# Substitutions in a minibinder against a glycosyl transferase family 28 protein

Target sequence: MILVLLGTQNNSFHRLLEEVEKNIKNKTIQEEVIVQAGYTKFESKNMKIIDLMSKEELAEYQDKASLIITHGGVGSIISSIEKGKKVIAVPRKHEYGEHVNNHQIQIIKDFTDKGYIIGIENVEDLHDAIIKSKTFEPIKYQPNNSKMLKIIENFIENI

Starting binder sequence: DLALVKALRRTARLALETGSPAERERLKAEAREIIRRLRENGNKNPSPEVAAEFRRLFKKFGLFEEAREAVLEEGNPAHLRIFYNQ

The two are predicted to dock like this:
């Protein structure tokens, strides 16, 4: 099944669900689609729309998913790649009245360049991203040395 | 890791507060050892409790924005969760 994550923040992302709907209707998506909609209001007979998920329910859907499509929230991306899942990330855009965290855009670009995810800038690119995902082999995320520990270390040295 | 991060915050606070140079150097050495252990444990994905404790640590010493920017440049997904997961 395909899991779509819009997060739990008070932000609507109707455009993403419209594009997912198009890809169901044109048969690009032939799997069951389950949506964590949050505050996004959307009616469809082609998707299972769930407004709220418990932490446990979300983890279970992530485990079952063959593909995760997400709004580009850092938490949603990280929890998905930690489970070894294929991720398509689609950022919200300020020009559509969608709240955008500038760091989310930078993170999506960085993770795409590192091969962790498929980041797209425009929802219209979702079709090609879904096709690409069928052969996409994400590079496994591995934690490395920590710059944050270096910062506190330097602070301590200057006490 | 939760105990280590709590100890680091306390030890660094005491090092700042002490008027004794000898005590300050002892506390700084203790803090260095805690950091060494955190590195040896690896940069594994922190639990929500550990993430909150790191946030407390960096906020307490006025280092939050600097750490957030450095973690963003590094691109470490586990540590991004500490600073960017709402």
């Amino acid at each position: 099944m395909i899991l779509v994550l819009l997060g739990t923040q008070n932000n609507s992302f109707h455009r993403l669900l419209e594009e997912v709907e198009k890809n169901i209707k044109n048969k690009t998506i032939q799997e069951e689609v389950i949506v964590q909609a949050g505050y996004t209001k959307f009616e469809s007979k082609n998707m299972k729309i769930i407004d709220l998920m418990s932490k446990e329910e979300l983890a279970e859907y992530q485990d079952k998913a063959s593909l995760i499509i997400t709004h580009g929230g850092v938490g949603s991306i990280i929890s998905s790649i930690e489970k070894g899942k294929k991720v398509i990330a689609v950022p919200r855009k300020h020009e559509y009245g969608e709240h955008v965290n500038n760091h989310q855009i930078q993170i999506i670009k960085d993770f795409t360049d590192k091969g962790y995810i498929i980041g797209i800038e425009n929802v219209e690119d979702l079709h090609d991203a879904i096709i690409k995902s069928k052969t996409f082999e994400p590079i496994k995320y591995q934690p490395n040395n920590s710059k944050m520990l270096k910062i506190i270390e330097n602070f301590i040295e200057n006490i | 890791d939760l105990a280590l991060v709590k100890a680091l915050r306390r030890t660094a606070r005491l090092a700042l507060e002490t008027g004794s140079p000898a005590e300050r150097e002892r506390l700084k050495a203790e803090a260095r050892e805690i950091i060494r252990r955190l590195r040896e444990n690896g940069n594994k994905n922190p639990s929500p409790e550990v993430a909150a404790e790191f946030r407390r640590l960096f906020k307490k010493f006025g280092l939050f924005e600097e750490a957030r920017e450095a973690v963003l440049e590094e691109g470490n997904p586990a540590h991004l969760r500490i600073f960017y997961n709402q």

The target was a glycosyl transferase family 28 C-terminal domain-containing protein from the Terrabacteria group, possibly represented by just one domain. The site centred on its C-terminal helix, where Met148, Leu149, Ile151, Ile152, Phe155 and Ile156 formed a nonpolar face ending at Ile159 and flanked by Glu153 and Glu157. The first four helices of the 86-residue binder enclosed this face, while the fifth reached a neighbouring target patch around Ile78, Phe111 and Tyr141.

Structures and outcomes alike were computed, not measured, so every statement about binding is a prediction from a modelled interface. Each mutant was made from and compared with the current lead, initially the starting binder.

## Binder helices 2 and 4

The mutant p.Leu38Glu + p.Leu72Tyr was expected to reduce affinity. Binder Leu38 had rested against target Leu149, whereas binder Leu72 had no consistent partner. The mutant could not be docked reliably. A carboxylate beside a leucine was plausibly unfavourable, but neither substitution was tested alone.

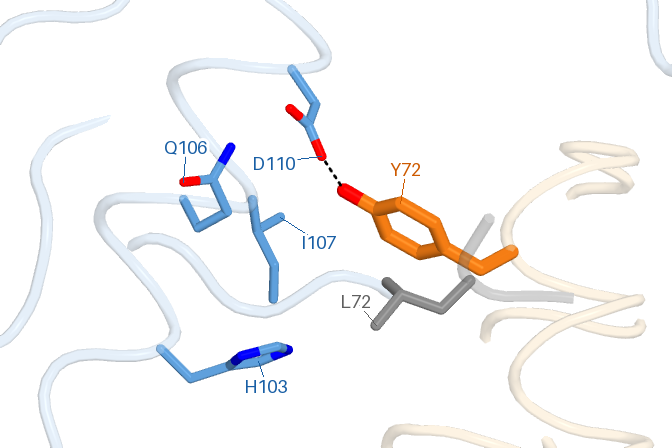
Close-up of p.Leu72Tyr with target His103, Gln106, Ile107 and Asp110, showing the old side chain in gray, the new one in orange and target residues in blue. In every panel, a dashed line is a polar contact in that particular model; a bond that most other predictions lack is treated as absent in the text.

With p.Leu63Arg + p.Ala67Thr, expected affinity was essentially unchanged, and the current lead stood. In helix 4, Leu63 had touched target Ile151, Ile152 and Phe155, of which arginine kept only Ile151. Binder Ala67 had grazed target Ile151, while threonine reached target Met148, perhaps offsetting the loss.

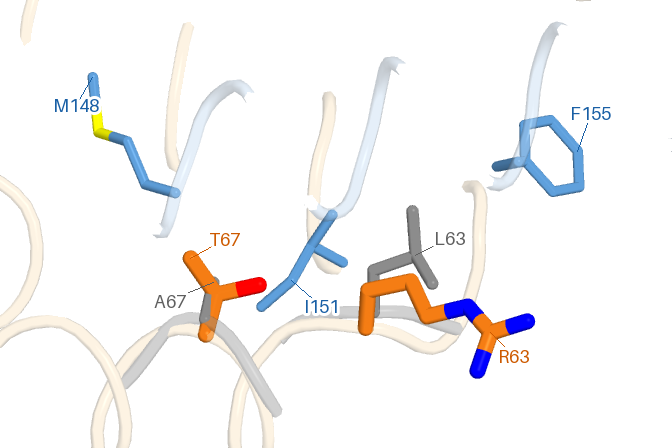
Close-up of p.Leu63Arg + p.Ala67Thr with target Met148, Ile151 and Phe155, the old binder overlaid on the new pose.

## Binder helix 5 and the tail

The substitution p.Arg81Phe also left expected affinity about level and was not retained. Binder Arg81 had packed against target Ile78 and formed a salt bridge with target Glu82, whereas phenylalanine found no lasting contact. That bridge apparently contributed little in the starting design.

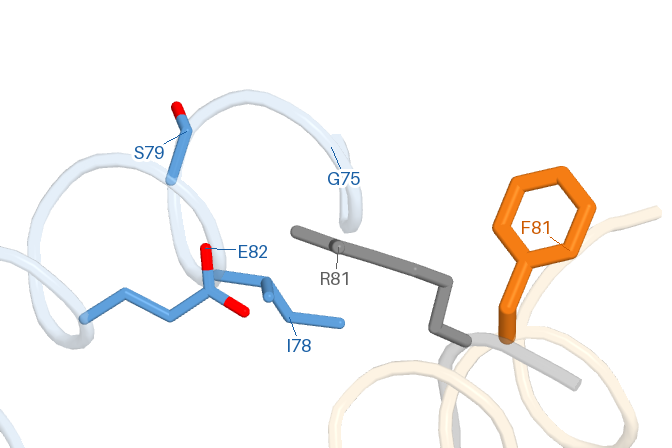
Close-up of p.Arg81Phe with target Gly75, Ile78, Ser79 and Glu82.

For p.Asn85Ser, a large enhancement of affinity was expected, and this mutant became the current lead. Asn85, in the binder's tail, had no stable partner, and serine only brushed target Val74. Elsewhere, binder Tyr84 gained packing against target Phe111, and binder Asn43 and Asn76 engaged target Tyr141. The benefit was probably indirect, with the smaller residue letting the tail and nearby loops settle.

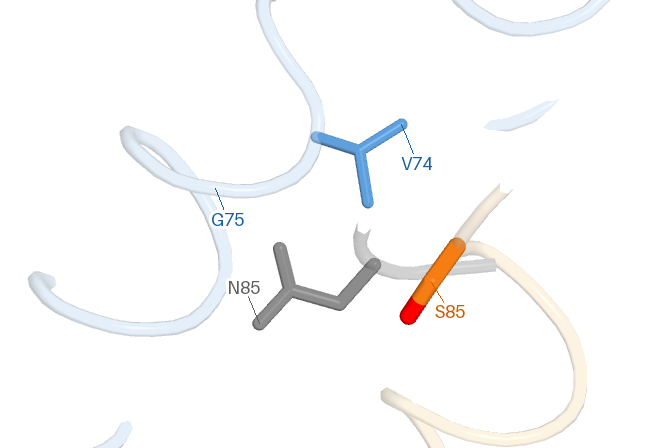
Close-up of p.Asn85Ser with target Val74 and Gly75.

The pair p.Lys44Gln + p.Tyr84Phe was expected to reduce affinity sharply and was set aside. In the current lead, binder Tyr84 lay against target Ile107, Asp110 and Phe111 and hydrogen-bonded to Asp110. Phenylalanine, lacking the hydroxyl, sat instead by target Val74, His103 and Ile107, and binder Arg68 lost its salt bridge to target Asp110. Binder loop position 44, previously unengaged, met target Pro143. The missing hydroxyl was a plausible but unisolated cause.

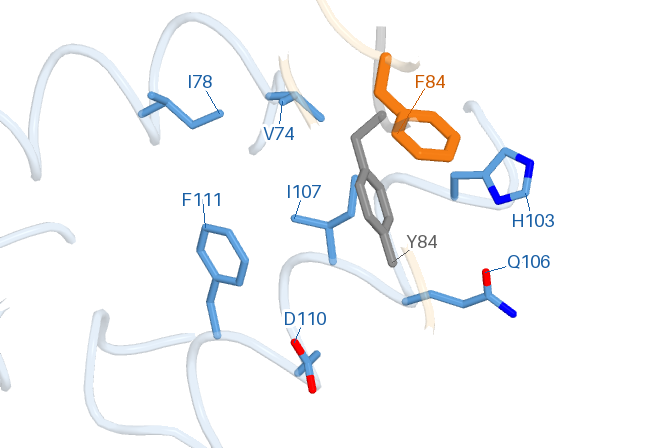
Close-up of p.Tyr84Phe with target residues including Val74, His103, Ile107, Asp110 and Phe111.

Combining p.Glu73Ala + p.Tyr84Ala likewise brought a large expected reduction. Glu73, in helix 4, had formed a salt bridge with target Lys114 and a backbone hydrogen bond to target Tyr116; alanine scarcely reached Lys114. Binder Ala84 kept none of the tyrosine's contacts. Either truncation could have loosened this side of the interface.

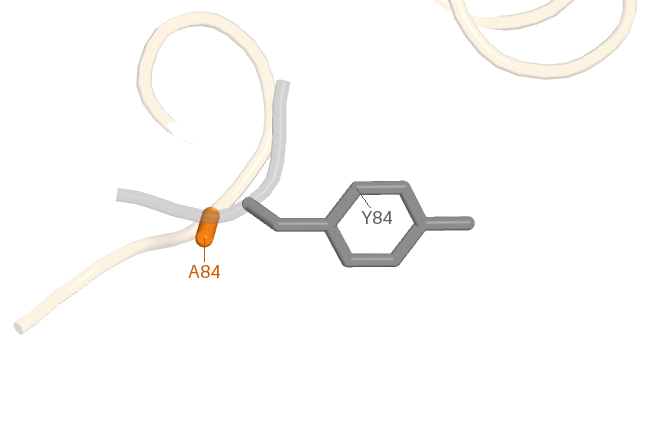
Close-up of p.Tyr84Ala, the old binder overlaid on the new pose, with no target residue near enough to draw.

## Binder helix 2 and the loops

On its own, p.Ala31Met was expected to reduce affinity greatly. Both side chains at this helix 2 position touched target Ile156, but with methionine, binder Lys28 and Arg32 lost their packing against target Ile159 and Glu157, respectively. The longer side chain probably wedged the helices apart where only a methyl group fitted.

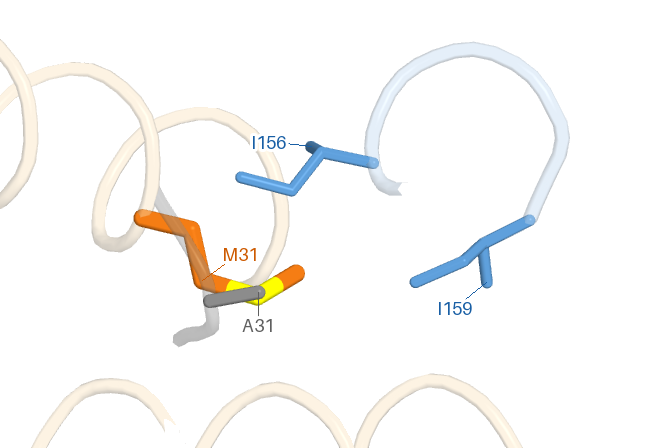
Close-up of p.Ala31Met with target Ile156 and Ile159.

For p.Asn43Thr + p.Glu73Lys, expected affinity fell steeply. Binder loop position 43 exchanged a hydrogen bond to target Tyr141 for one to target Asn145. Binder Lys73 hardly touched target Lys114, its like charge replacing the salt bridge. Together with the alanine mutant, this suggested a preference for an acid at position 73, although both carried a second substitution.

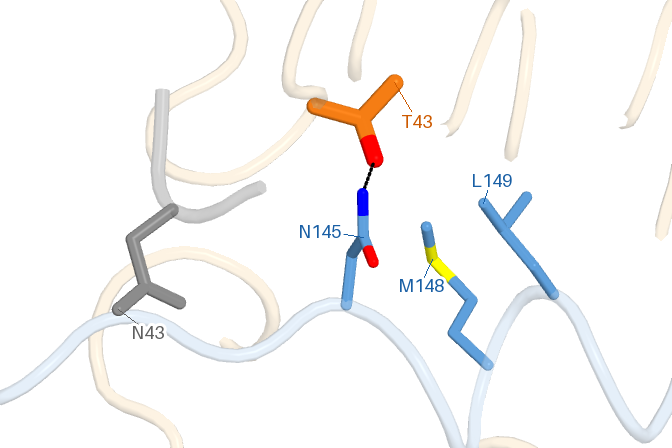
Close-up of p.Asn43Thr with target Asn145, Met148 and Leu149, the old binder overlaid on the new pose.

The substitution p.Asn76Val was expected to reduce affinity markedly. Asn76, in the loop before helix 5, had both packed against and hydrogen-bonded to target Tyr141. Valine kept only the packing, and binder Asn43 also lost its bond to that tyrosine. The position seemed to need a polar amide, which may also have suited the turn better than a branched side chain.

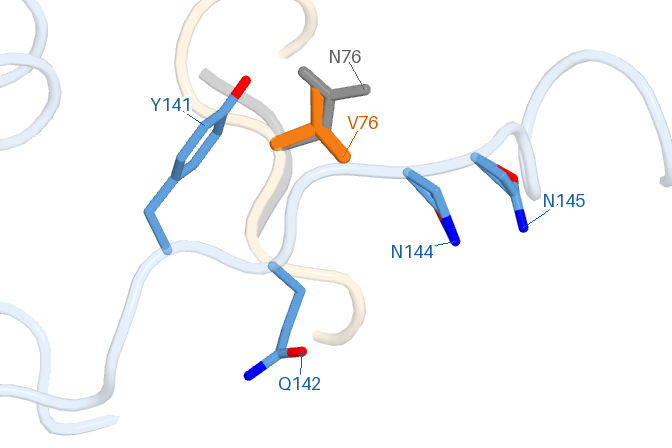
Close-up of p.Asn76Val with target Tyr141, Gln142, Asn144 and Asn145.

## The two ends of the interface

With p.His79Phe + p.Tyr84Phe, the expected reduction was large. His79, in helix 5, had contacted target Ser146 and Met148, but phenylalanine retained only Met148. Binder Phe84 touched just target His103, and binder Arg68 again lost target Asp110. Both substitutions removed polar ring atoms, so either might have been responsible.

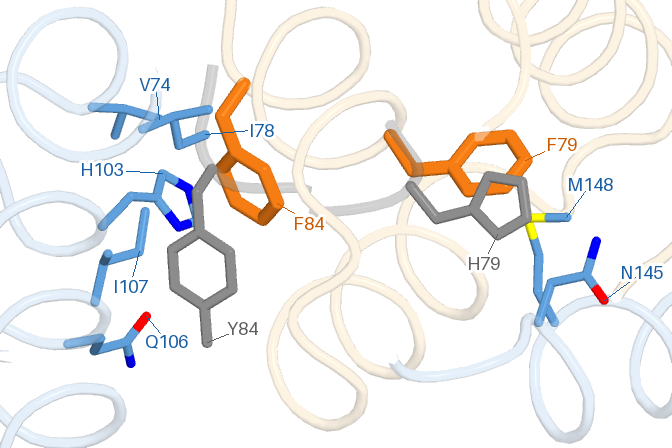
Close-up of p.His79Phe + p.Tyr84Phe with target residues including His103, Ile107, Asn145 and Met148.

The mutant p.Arg24Pro + p.Tyr84Phe was expected to reduce affinity severely. Arg24, in helix 2, had lain against target Ile159. No dependable pose emerged, leaving the new contacts unknown. Proline may have disturbed the helix, on top of the missing hydroxyl at binder position 84.

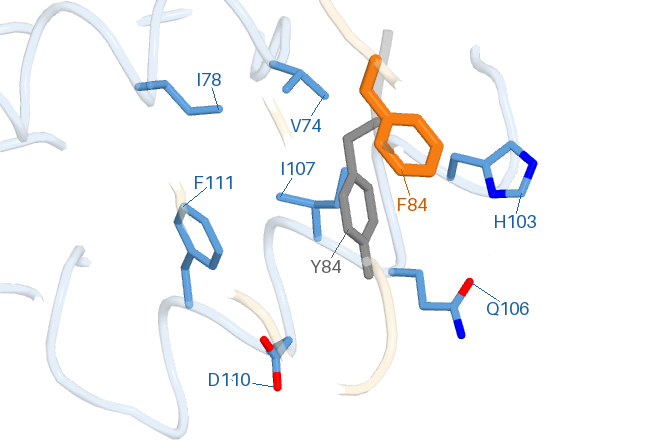
Close-up of p.Tyr84Phe with target residues including Ile107, Asp110 and Phe111.

For p.Lys28Phe + p.Tyr84Phe, expected affinity was again far lower, and the binder's placement was uncertain. Binder Lys28 had run along target Ile156, Glu157 and Ile159, hydrogen-bonding to the backbone of the last two. Phenylalanine could not donate those bonds, but its effect was inseparable from that of the tail substitution.

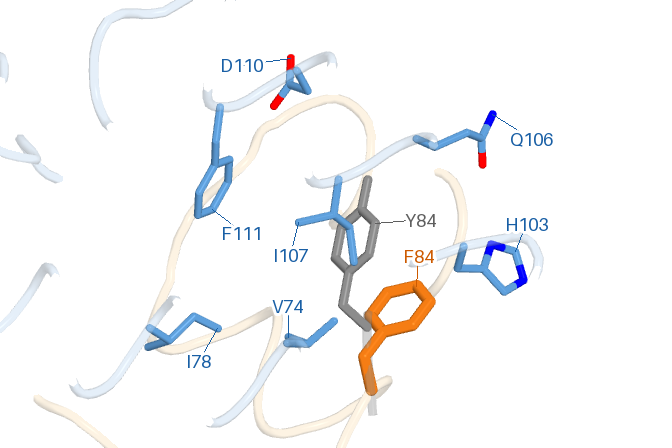
Close-up of p.Tyr84Phe with target residues including Val74, Asp110 and Phe111.

## The helices around the target's C-terminus

The pair p.Ala12Ser + p.Arg39Thr was expected to reduce affinity substantially. Arg39, in helix 2, had packed against target Leu149 and paired with target Glu153; short, neutral threonine merely grazed Leu149. In helix 1, Ala12 had skimmed target Ile156 and Ile159, while serine pressed against Ile156. Both the lost salt bridge and a hydroxyl on a nonpolar face could have been costly.

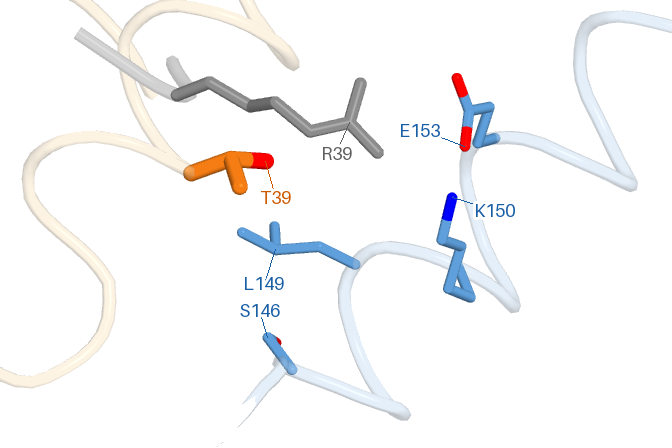
Close-up of p.Arg39Thr with target Ser146, Leu149, Lys150 and Glu153.

The combination p.Thr18Ala + p.Arg24Val was expected to enhance affinity and became the current lead, keeping Ser85. Binder loop position 18 had no regular target contact before or after, and binder Val24 touched target Ile159 more lightly than arginine had. Binder Ala12 and Leu63 gained packing against target Ile156 and Ile152, respectively, although binder Ile35 lost Ile152. Direct contacts did not explain the gain; the helices may have reseated slightly, and neither substitution could be credited alone.

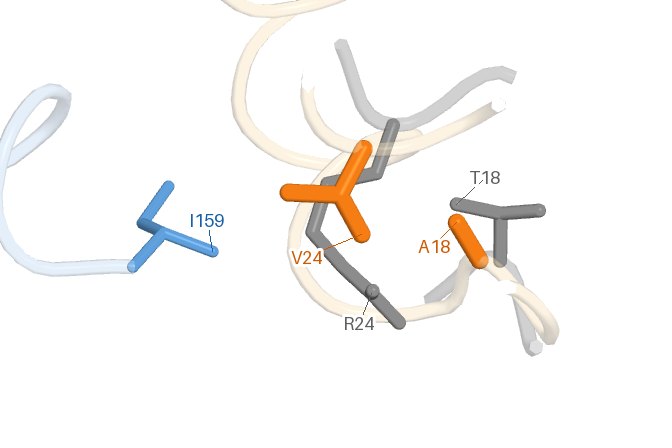
Close-up of p.Thr18Ala + p.Arg24Val with target Ile159.

With p.Ala67Ile, a large reduction in affinity was expected. Where alanine in helix 4 had only skimmed target Ile151, isoleucine packed against both it and target Met148. However, binder Leu8, Ala12 and Leu16 lost target Ile152, Ile156 and Phe155, respectively. The added bulk probably shifted the target helix away from helix 1; the smaller threonine had been tolerated earlier, albeit alongside p.Leu63Arg.

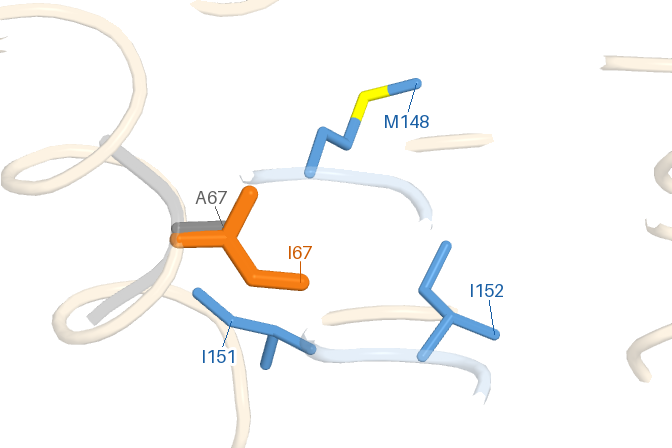
Close-up of p.Ala67Ile with target Met148, Ile151 and Ile152.

The substitution p.Lys60Gln was expected to reduce affinity and was not kept. Neither residue at this helix 3 position consistently touched the target, so the cause was unclear. Some packing shifted elsewhere, with binder Ala12 losing target Ile156 and binder Leu63 losing target Ile152.

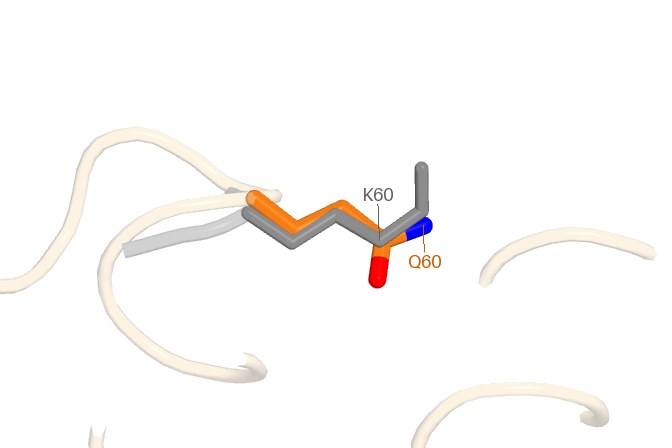
Close-up of p.Lys60Gln, with no target residue near enough to draw.

## The interface as a whole

The best design carried p.Thr18Ala + p.Arg24Val + p.Asn85Ser. Its interface was modelled with confidence, and it was expected to enhance affinity greatly over the starting binder.

Final binder sequence: DLALVKALRRTARLALEAGSPAEVERLKAEAREIIRRLRENGNKNPSPEVAAEFRRLFKKFGLFEEAREAVLEEGNPAHLRIFYSQ

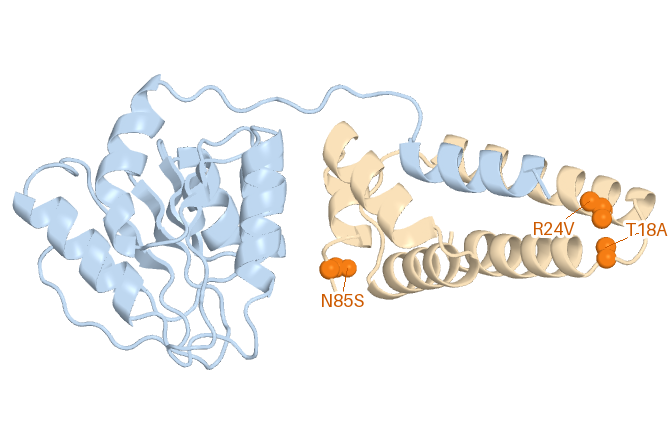
The final complex, with the target in pale blue, the binder in pale orange and side chains differing from the start as orange spheres.

The predictions favoured a close nonpolar lining around the target's C-terminal helix, supplied by binder Leu8, Leu16, Leu38, Phe54, Leu57, Phe58, Phe61 and Leu63, with small residues at positions 31 and 67. Long basic side chains suited its edge: binder Lys28 at the terminal backbone, Arg32 at target Glu157 and Arg39 at target Glu153.

On the neighbouring patch, they favoured binder Asn76 against target Tyr141 and a small serine at binder position 85. Paired substitutions more tentatively supported binder Tyr84 at target Asp110 and Phe111, and binder Glu73 opposite target Lys114. The predictions argued against adding bulk at tight helix contacts, placing proline in helix 2 and stripping hydrogen-bonding groups from the loop and tail contacts.